# Mutations in an antibody Fv against an ABM domain-containing protein

Target, an ABM domain-containing protein from Pseudomonadota: MLLLLAQLQAKTAARGEVKTILERLVASTQDEAGNIFYAVHQQQDQPDNFMVYELYRDQAACDVHLQSEPVTAALQGMEALLENPPVITFCDTLAHTSMKA

Starting Fv, numbered sequentially along each chain: VH: EVQLLESGGGLVQPGGSLRLSCAASGFSFSWSPMSWVRQAPGKGLEWVSSIFWDGINIYYADSVKGRFTISRDNSKNTLYLQMNSLRAEDTAVYYCAREALLNEKPPRFEDVWGQGTTVTVSS VL: QAVLTQPASLSASPGASASLTCTLRSGLSVGDYIIYWYQQKPGSPPQYLLRYLSDSKKQQGSGVPSRFSGSKDASANAGILLISGLQSEDEADYYCMIIQSFRWVFGGGTKLTVL

Modelled complex:
Amino acid sequence: MLLLLAQLQAKTAARGEVKTILERLVASTQDEAGNIFYAVHQQQDQPDNFMVYELYRDQAACDVHLQSEPVTAALQGMEALLENPPVITFCDTLAHTSMKA
Amino acid sequence: EVQLLESGGGLVQPGGSLRLSCAASGFSFSWSPMSWVRQAPGKGLEWVSSIFWDGINIYYADSVKGRFTISRDNSKNTLYLQMNSLRAEDTAVYYCAREALLNEKPPRFEDVWGQGTTVTVSS
Amino acid sequence: QAVLTQPASLSASPGASASLTCTLRSGLSVGDYIIYWYQQKPGSPPQYLLRYLSDSKKQQGSGVPSRFSGSKDASANAGILLISGLQSEDEADYYCMIIQSFRWVFGGGTKLTVL
């Protein structure tokens, strides 16, 4: 399994719109067979900061997601709303609890 | 209009060095992954290197790893390829390309390529 | 073993159709990859044609005629570029490509001759 961890810093005035865009990505990602889990998080004490936890079957499934129209459209829609481009980190999953699947 | 213009090609001896530049315009360069692709005379396309906007995700083909360095200057909208320890097999047209993650309004899912700059490695 | 295999050449008549194949090596499944297609004419850079994951997740390049289309043949483990209604200007080299962890992997290319 492969983890993609994305970190986004919204401009304060645009925080609500960024949240909405990311929530729509959760909905569109639900239909991707290669995605195992997709969760959007907001940092508790710094609510302009979002973290997206993305778990994929393999690297190919992750590549398909990153190249998909919903993701590319979301990134373009957020260009004026974020302080900087997202920071993306890829990790190999070494161990996990049972996910009921 | 998206435009990519490569420069810095030329004739160089084996073991020499050359720095290629790619001037970009018409898109959000600082939000775009960028790549170098080369084509030897009469041969197919060979990917060389890619760099992500975050400066963390940088990738090289095995044939150039340790000899070539990709970099970017977002304040000048310019992509670079520093080529060291050049070999005859590095002789090619070098293309600059924007990767298709994010580019325009409406979003487009296509790469854009420059016209290329020629590197000749010969004694 | 090459990651992507394309026939070196293909000939077809004007007005006919050409089916260009891009076969993934054993151990890879064509269903898992977006297949990118490029056209290159002599002395010019490659031009993006289209990409294909599935009929619901595909994209045609800007200005690329609808007679160019992508598909997959799962039994052959191959991506397909179909060019219908061939015209003399379609004579070119055609490359397929996949992205693996942001690395671009090209096929060897197919020279299409329109006779």
């Amino acid at each position: 399994m492969l983890l993609l961890l994305a970190q986004l810093q919204a401009k304060t005035a645009a925080r609500g719109e960024v949240k909405t865009i990311l929530e729509r990505l959760v909905a569109s990602t639900q239909d991707e067979a290669g995605n195992i889990f997709y969760a959007v998080h907001q940092q508790q004490d710094q609510p302009d900061n979002f973290m997206v936890y993305e778990l994929y079957r393999d690297q190919a499934a992750c590549d398909v997601h990153l190249q998909s129209e919903p993701v590319t459209a979301a990134l373009q829609g957020m260009e004026a709303l974020l302080e900087n481009p997202p920071v993306i980190t890829f990790c190999d999953t070494l161990a996990h609890t049972s996910m009921k699947a | 209009e998206v435009q990519l213009l490569e420069s810095g090609g030329g004739l160089v001896q084996p073991g020499g060095s050359l720095r290629l530049s790619c001037a970009a315009s018409g898109f959000s360069f600082s939000w775009s992954p960028m790549s170098w692709v080369r084509q030897a005379p009469g041969k197919g396309l060979e990917w060389v290197s890619s760099i992500f906007w975050d400066g963390i995700n940088i990738y090289y083909a095995d044939s150039v790893k340790g000899r070539f360095t990709i970099s970017r200057d977002n304040s000048k909208n310019t992509l670079y390829l520093q080529m060291n320890s050049l070999r005859a097999e590095d002789t090619a047209v070098y293309y600059c390309a924007r990767e298709a993650l994010l580019n325009e309004k409406p979003p487009r899912f296509e790469d854009v390529w420059g016209q290329g700059t020629t590197v000749t490695v010969s004694s | 073993q090459a990651v992507l295999t394309q026939p070196a050449s293909l000939s077809a008549s004007p007005g006919a159709s050409a089916s260009l194949t891009c076969t993934l090596r054993s151990g890879l499944s064509v269903g898992d990859y977006i297949i990118y297609w490029y056209q290159q004419k002599p002395g010019s850079p490659p031009q993006y044609l289209l990409r294909y994951l599935s009929d619901s997740k595909k994209q045609q390049g800007s200005g690329v005629p609808s007679r160019f289309s992508g598909s997959k043949d799962a039994s052959a483990n191959a991506g397909i570029l179909l060019i219908s209604g061939l015209q003399s200007e379609d004579e070119a080299d055609y490359y397929c490509m996949i992205i693996q962890s942001f690395r671009w992997v090209f096929g060897g290319g197919t020279k299409l001759t329109v006779l």

All structures and binding effects here are model predictions, and experiments might show otherwise.

## Heavy E104->Y

Given heavy E104->Y in CDR-H3, the model expected improved binding, and this mutant became the baseline. The glutamate's backbone had hydrogen-bonded to target Q76, whereas the tyrosine only brushed Q76 and E79. These contacts did not explain the gain, though removing a negative charge near the acidic E79 may have helped.

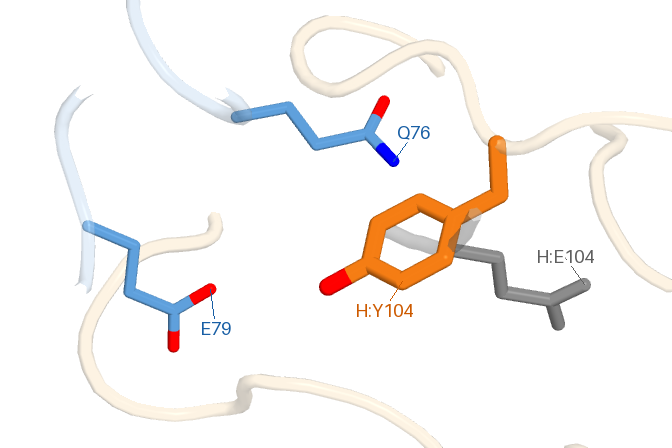
Heavy E104->Y beside target Q76 and E79, with the old side chain gray, the new one orange and target residues blue. Throughout, dashed lines are the polar contacts of just the one model drawn; the discussion ignores those that don't recur across predictions.

## Heavy F52->W and light I34->Y

Heavy F52->W in CDR-H2 with light I34->Y in CDR-L1 improved predicted affinity, and both were carried forward. The phenylalanine had rested on target F90; the larger tryptophan also reached I88, plausibly covering more of that hydrophobic strand. The tyrosine kept the isoleucine's contacts with target V64 and Q67. Light D32 lost its salt bridge to target R57, and light Y33 drew back from target A60. Neither mutation could be credited alone.

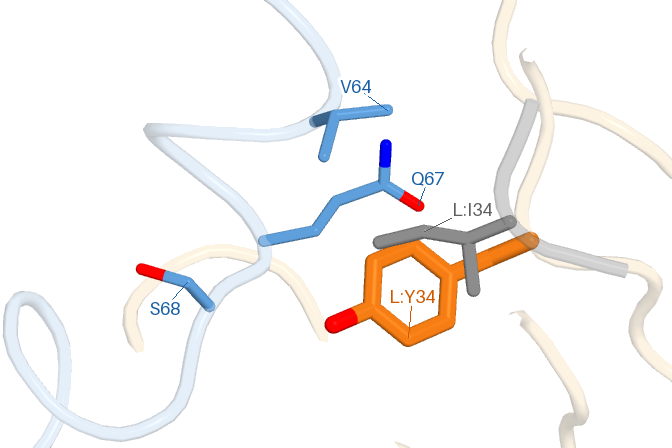
Light I34->Y beside target V64, Q67 and S68.

## Heavy Y104->G and light Y34->I

Owing to heavy Y104->G and light Y34->I, the modelled complex weakened, so the baseline stood. In that baseline, heavy Y104 lay along target T72, L75, Q76 and E79, hydrogen-bonding to E79. Glycine, lacking a side chain, hardly reached this helix. Light I34 kept target Q67 but lost V64, while light Y33 regained target A60. Removing either ring could have caused the decline.

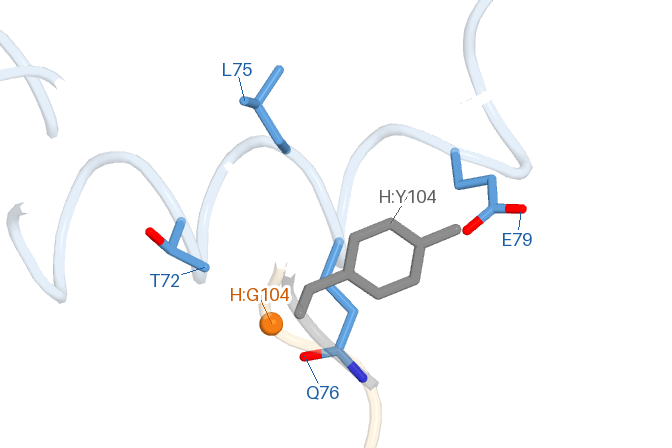
Heavy Y104->G beside target T72, L75, Q76 and E79.

## Heavy W31->Q and light F102->Y

Introducing heavy W31->Q in CDR-H1 and light F102->Y in CDR-L3 lowered predicted binding, and neither was kept. The tryptophan had spread across target E79, L82, N84, P85 and P86; glutamine retained only E79. Heavy Y104 also lost some helix contacts, including its hydrogen bond. Light Y102 preserved contact with target L66 and F90 and added a hydrogen bond to Q59, making the missing tryptophan the likelier cause.

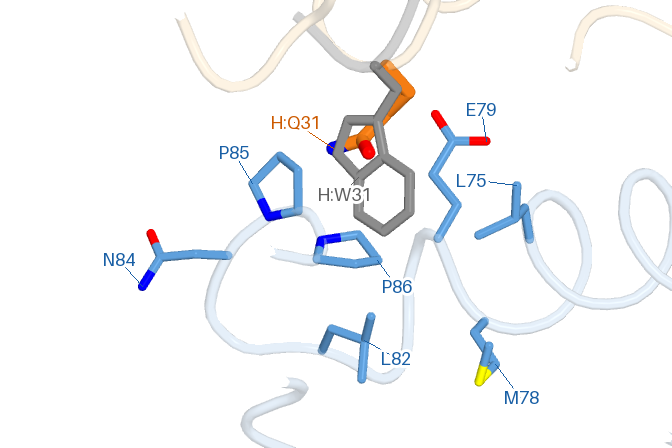
Heavy W31->Q beside target E79, L82, N84, P85 and P86.

## Heavy Y104->K and light F102->R

With heavy Y104->K and light F102->R in place, the Fv was predicted to bind about the same, and the baseline stayed. Lysine traded the tyrosine's broad coverage for contact with target Q76 and a hydrogen bond to its backbone. Arginine kept target F90, lost L66 and hydrogen-bonded to Q59. Either both rings were replaceable, or a gain offset a loss.

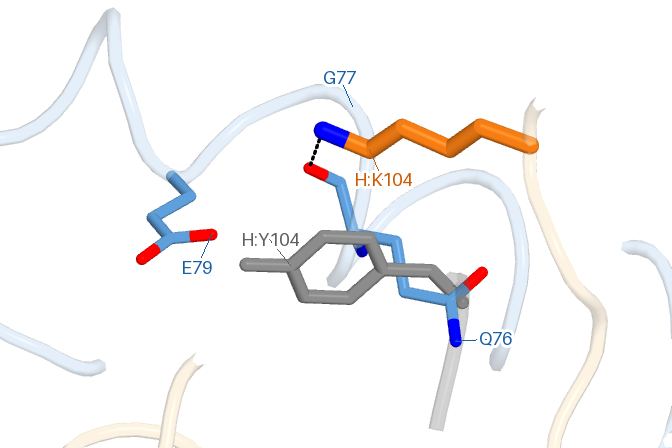
Heavy Y104->K near target Q76, G77 and E79, with the old binder laid onto the new pose.

## Light R51->L

Given the framework mutation light R51->L, the model expected diminished binding, so arginine was retained. It had hydrogen-bonded to the backbone of target Q67, which leucine's shorter, nonpolar side chain could not do. Leucine found no lasting contact, and heavy F109 shifted from target E69 to Q67. This single mutation suggested that a framework hydrogen bond helped seat the Fv.

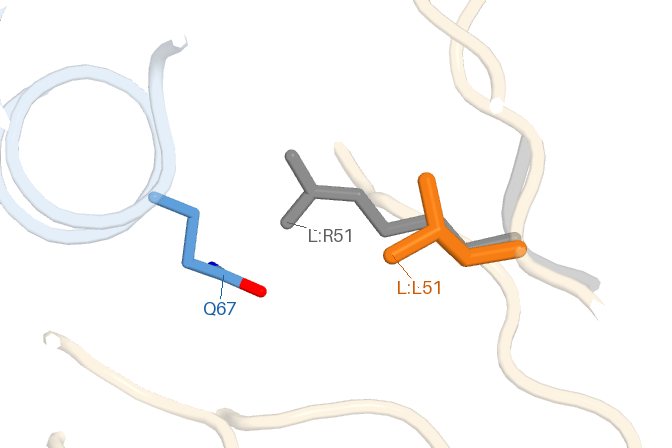
Light R51->L beside target Q67.

## Heavy N103->L and light D32->L

Heavy N103->L in CDR-H3 with light D32->L in CDR-L1 weakened predicted affinity, and the pair was dropped. Both positions were peripheral before and after, the heavy near target T72 and the light near target V64. The cost may have been indirect, since heavy L101 lost target L66 and heavy Y104 lost target L75 and Q76.

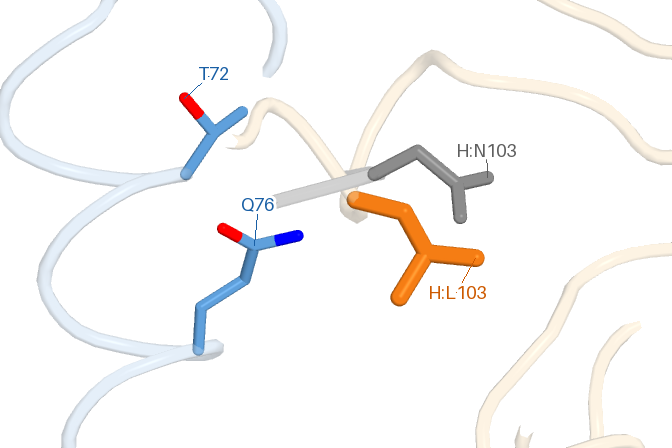
Heavy N103->L beside target T72 and Q76.

## Heavy N103->Y and light Y34->S

Owing to heavy N103->Y and light Y34->S, the predicted complex weakened greatly, and the baseline held. The model could not place this mutant reliably, leaving its contacts unknown. Heavy N103 had only skimmed target T72, whereas light Y34 had pressed against target V64 and Q67. Serine may have been too small to fill that space, though added bulk in CDR-H3 could also have hurt.

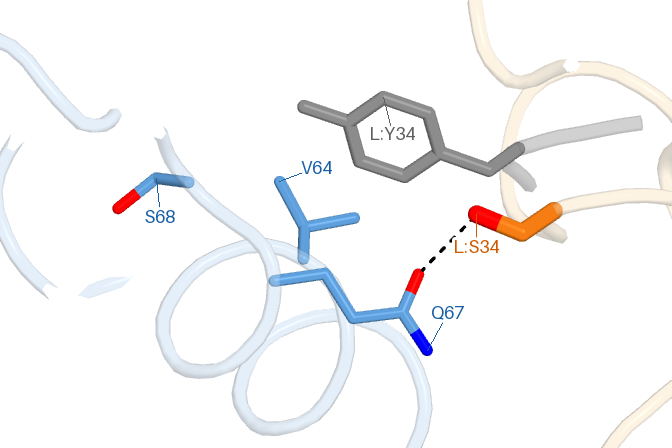
Light Y34->S with target V64, Q67 and S68.

## Heavy Y59->R and light Y33->V

Introducing heavy Y59->R in CDR-H2 and light Y33->V in CDR-L1 left predicted binding about level, and neither was adopted. The tyrosines had merely grazed target F90 and A60, respectively, and their replacements made no stable contact. Heavy Y104 lost its hydrogen bond to target E79, and light F102 lost target L66, without evident cost.

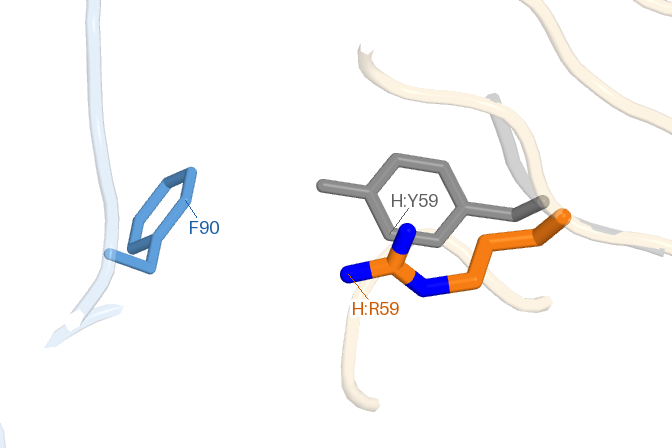
Heavy Y59->R beside target F90.

## Heavy W31->Y and heavy N57->V

With heavy W31->Y and the CDR-H2 mutation heavy N57->V, the Fv was predicted to bind far worse, and both were discarded. Tyrosine kept target E79, P85 and P86 and hydrogen-bonded to the E79 backbone, but lost L82 and N84. Valine gave up the asparagine's hydrogen bond to the backbone of target I88, and heavy Y104 lost target L75 and E79. The new bond apparently could not offset these losses.

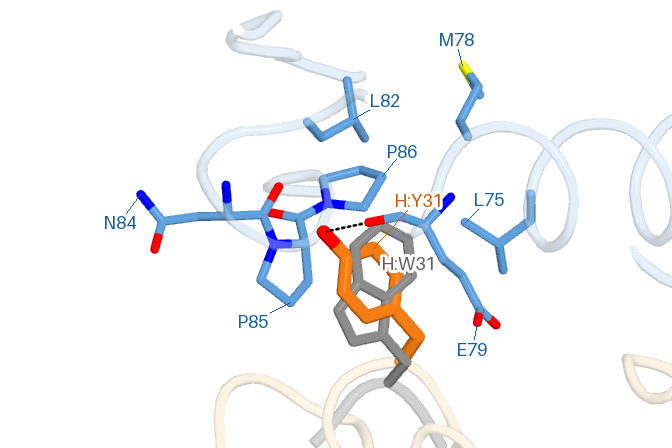
Heavy W31->Y beside target E79, L82, N84, P85 and P86.

## Heavy W31->V and light Y33->D

Given heavy W31->V and light Y33->D, the model expected sharply diminished binding, and the baseline remained. No trustworthy arrangement of the complex emerged. Valine was probably too short to span the target loop that tryptophan had covered. Light Y33 had seemed replaceable by valine, but a negative charge there might have carried its own cost.

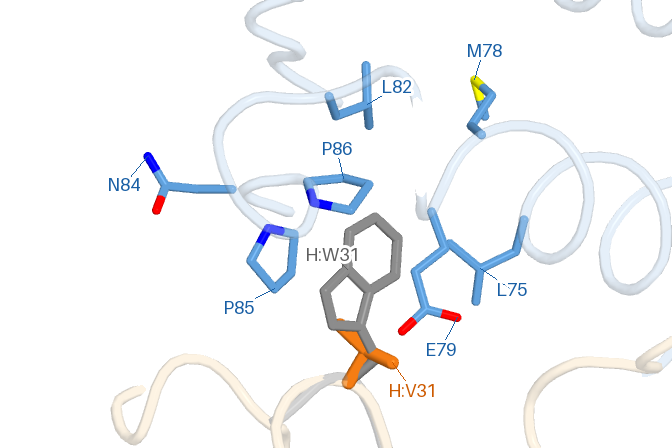
Heavy W31->V near target E79, L82, N84, P85 and P86, with the mutant laid onto the baseline's pose.

## Heavy N103->D and light Y34->R

Heavy N103->D with light Y34->R greatly weakened predicted affinity, and neither was kept. The aspartate stayed peripheral, near target Q76. Arginine lost the tyrosine's packing against target V64 and scarcely met Q67. Light R51 also lost its bond to the target Q67 backbone, perhaps disturbed by another positive charge nearby. CDR-H3 lost contacts with target L66 and E69, although heavy D54 gained a hydrogen bond to the target I88 backbone.

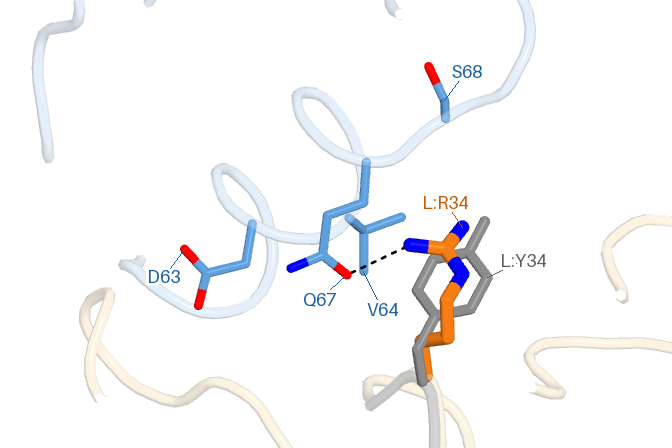
Light Y34->R beside target D63, V64, Q67 and S68.

## Heavy N57->R and heavy R108->G

Owing to heavy N57->R and the CDR-H3 mutation heavy R108->G, the modelled complex strengthened, and this mutant became the baseline. Heavy R57 lay against target F90, replacing the asparagine's bond to the I88 backbone. Heavy R108 had lightly touched target E69, T72 and Q76; glycine made no persistent contact.

Heavy L102 gained a backbone-to-backbone hydrogen bond with target L66, and heavy W53 gained packing against target P86. Heavy Y104 exchanged target L75 and E79 for E69. Glycine's flexibility may have let CDR-H3 settle differently, but neither mutation was tested alone.

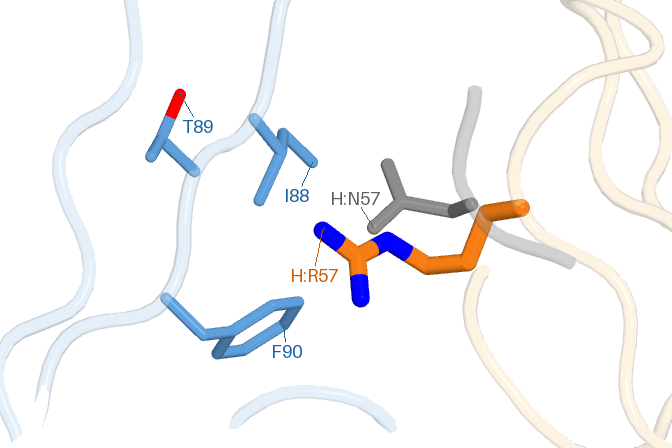
Heavy N57->R beside target I88, T89 and F90.

## Heavy W31->H and light Y34->S

Introducing heavy W31->H and light Y34->S lowered predicted binding steeply, and both were rejected. The mutant's placement was too uncertain to read contacts from. Heavy W31 had covered target L75, E79, L82, N84 and P85, and light Y34 had covered target V64 and Q67, so shrinking both plausibly loosened separate parts of the interface at once.

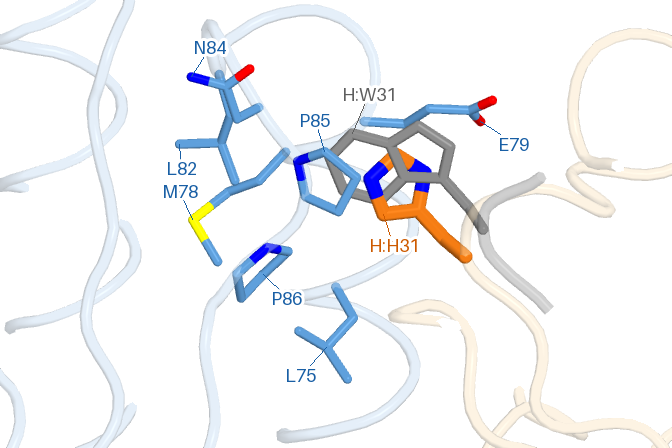
Heavy W31->H with target L75, E79, L82, N84 and P85.

## Heavy N103->V

With heavy N103->V in place, the Fv was expected to bind about as before, and the baseline was kept. Valine, like asparagine, only brushed target T72, consistent with a position contributing little directly. Light D32 regained its salt bridge to target R57 without apparent benefit.

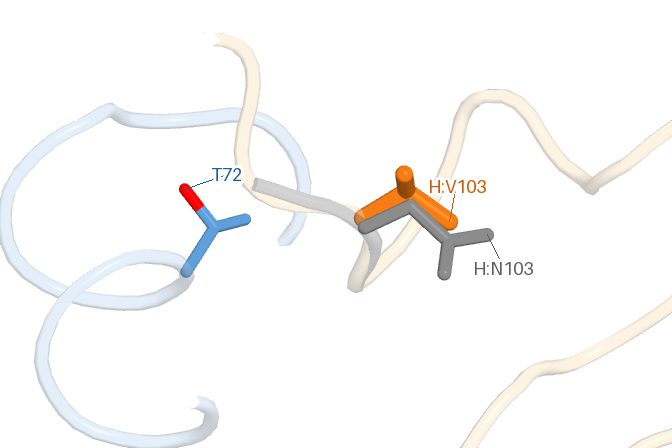
Heavy N103->V beside target T72.

## The final design and what this target wants

The best design carried heavy F52->W, N57->R, E104->Y and R108->G with light I34->Y. It was predicted to bind far better than the start, through a confidently modelled interface.

Final Fv: VH: EVQLLESGGGLVQPGGSLRLSCAASGFSFSWSPMSWVRQAPGKGLEWVSSIWWDGIRIYYADSVKGRFTISRDNSKNTLYLQMNSLRAEDTAVYYCAREALLNYKPPGFEDVWGQGTTVTVSS VL: QAVLTQPASLSASPGASASLTCTLRSGLSVGDYYIYWYQQKPGSPPQYLLRYLSDSKKQQGSGVPSRFSGSKDASANAGILLISGLQSEDEADYYCMIIQSFRWVFGGGTKLTVL

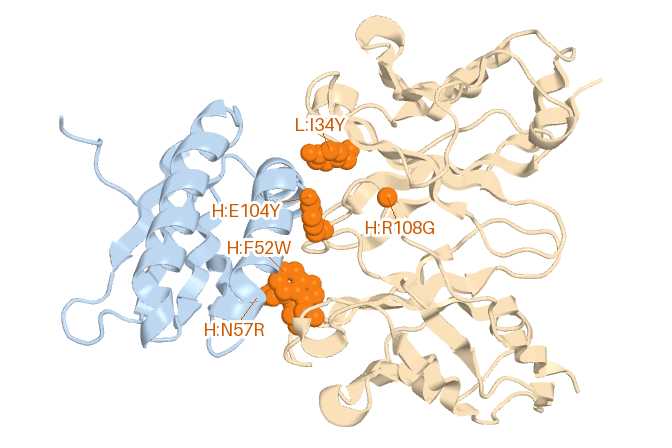
The final complex, with the target pale blue, the binder pale orange and side chains that differ from the start as orange spheres.

The predictions favored large aromatics over the target's hydrophobic patches: heavy W31 against target L75, L82 and P85, heavy W53 against target P85, P86 and I88, and heavy W52 against target I88 and F90. Around target Q67, they favored the ring of light Y34 and hydrogen-bonding side chains at light Y36 and R51. The preferred CDR-H3 set nonpolar heavy L101 and L102 against target L66 and heavy Y104 along the target helix from E69 to Q76. Heavy G108 was favored together with heavy R57.

The predictions argued against shrinking heavy W31, placing serine or arginine at light 34, or removing the hydrogen bond of light R51, although only the last was tested alone. Peripheral heavy 59, heavy 103 and light 33 tolerated some substitutions but offered no predicted gain.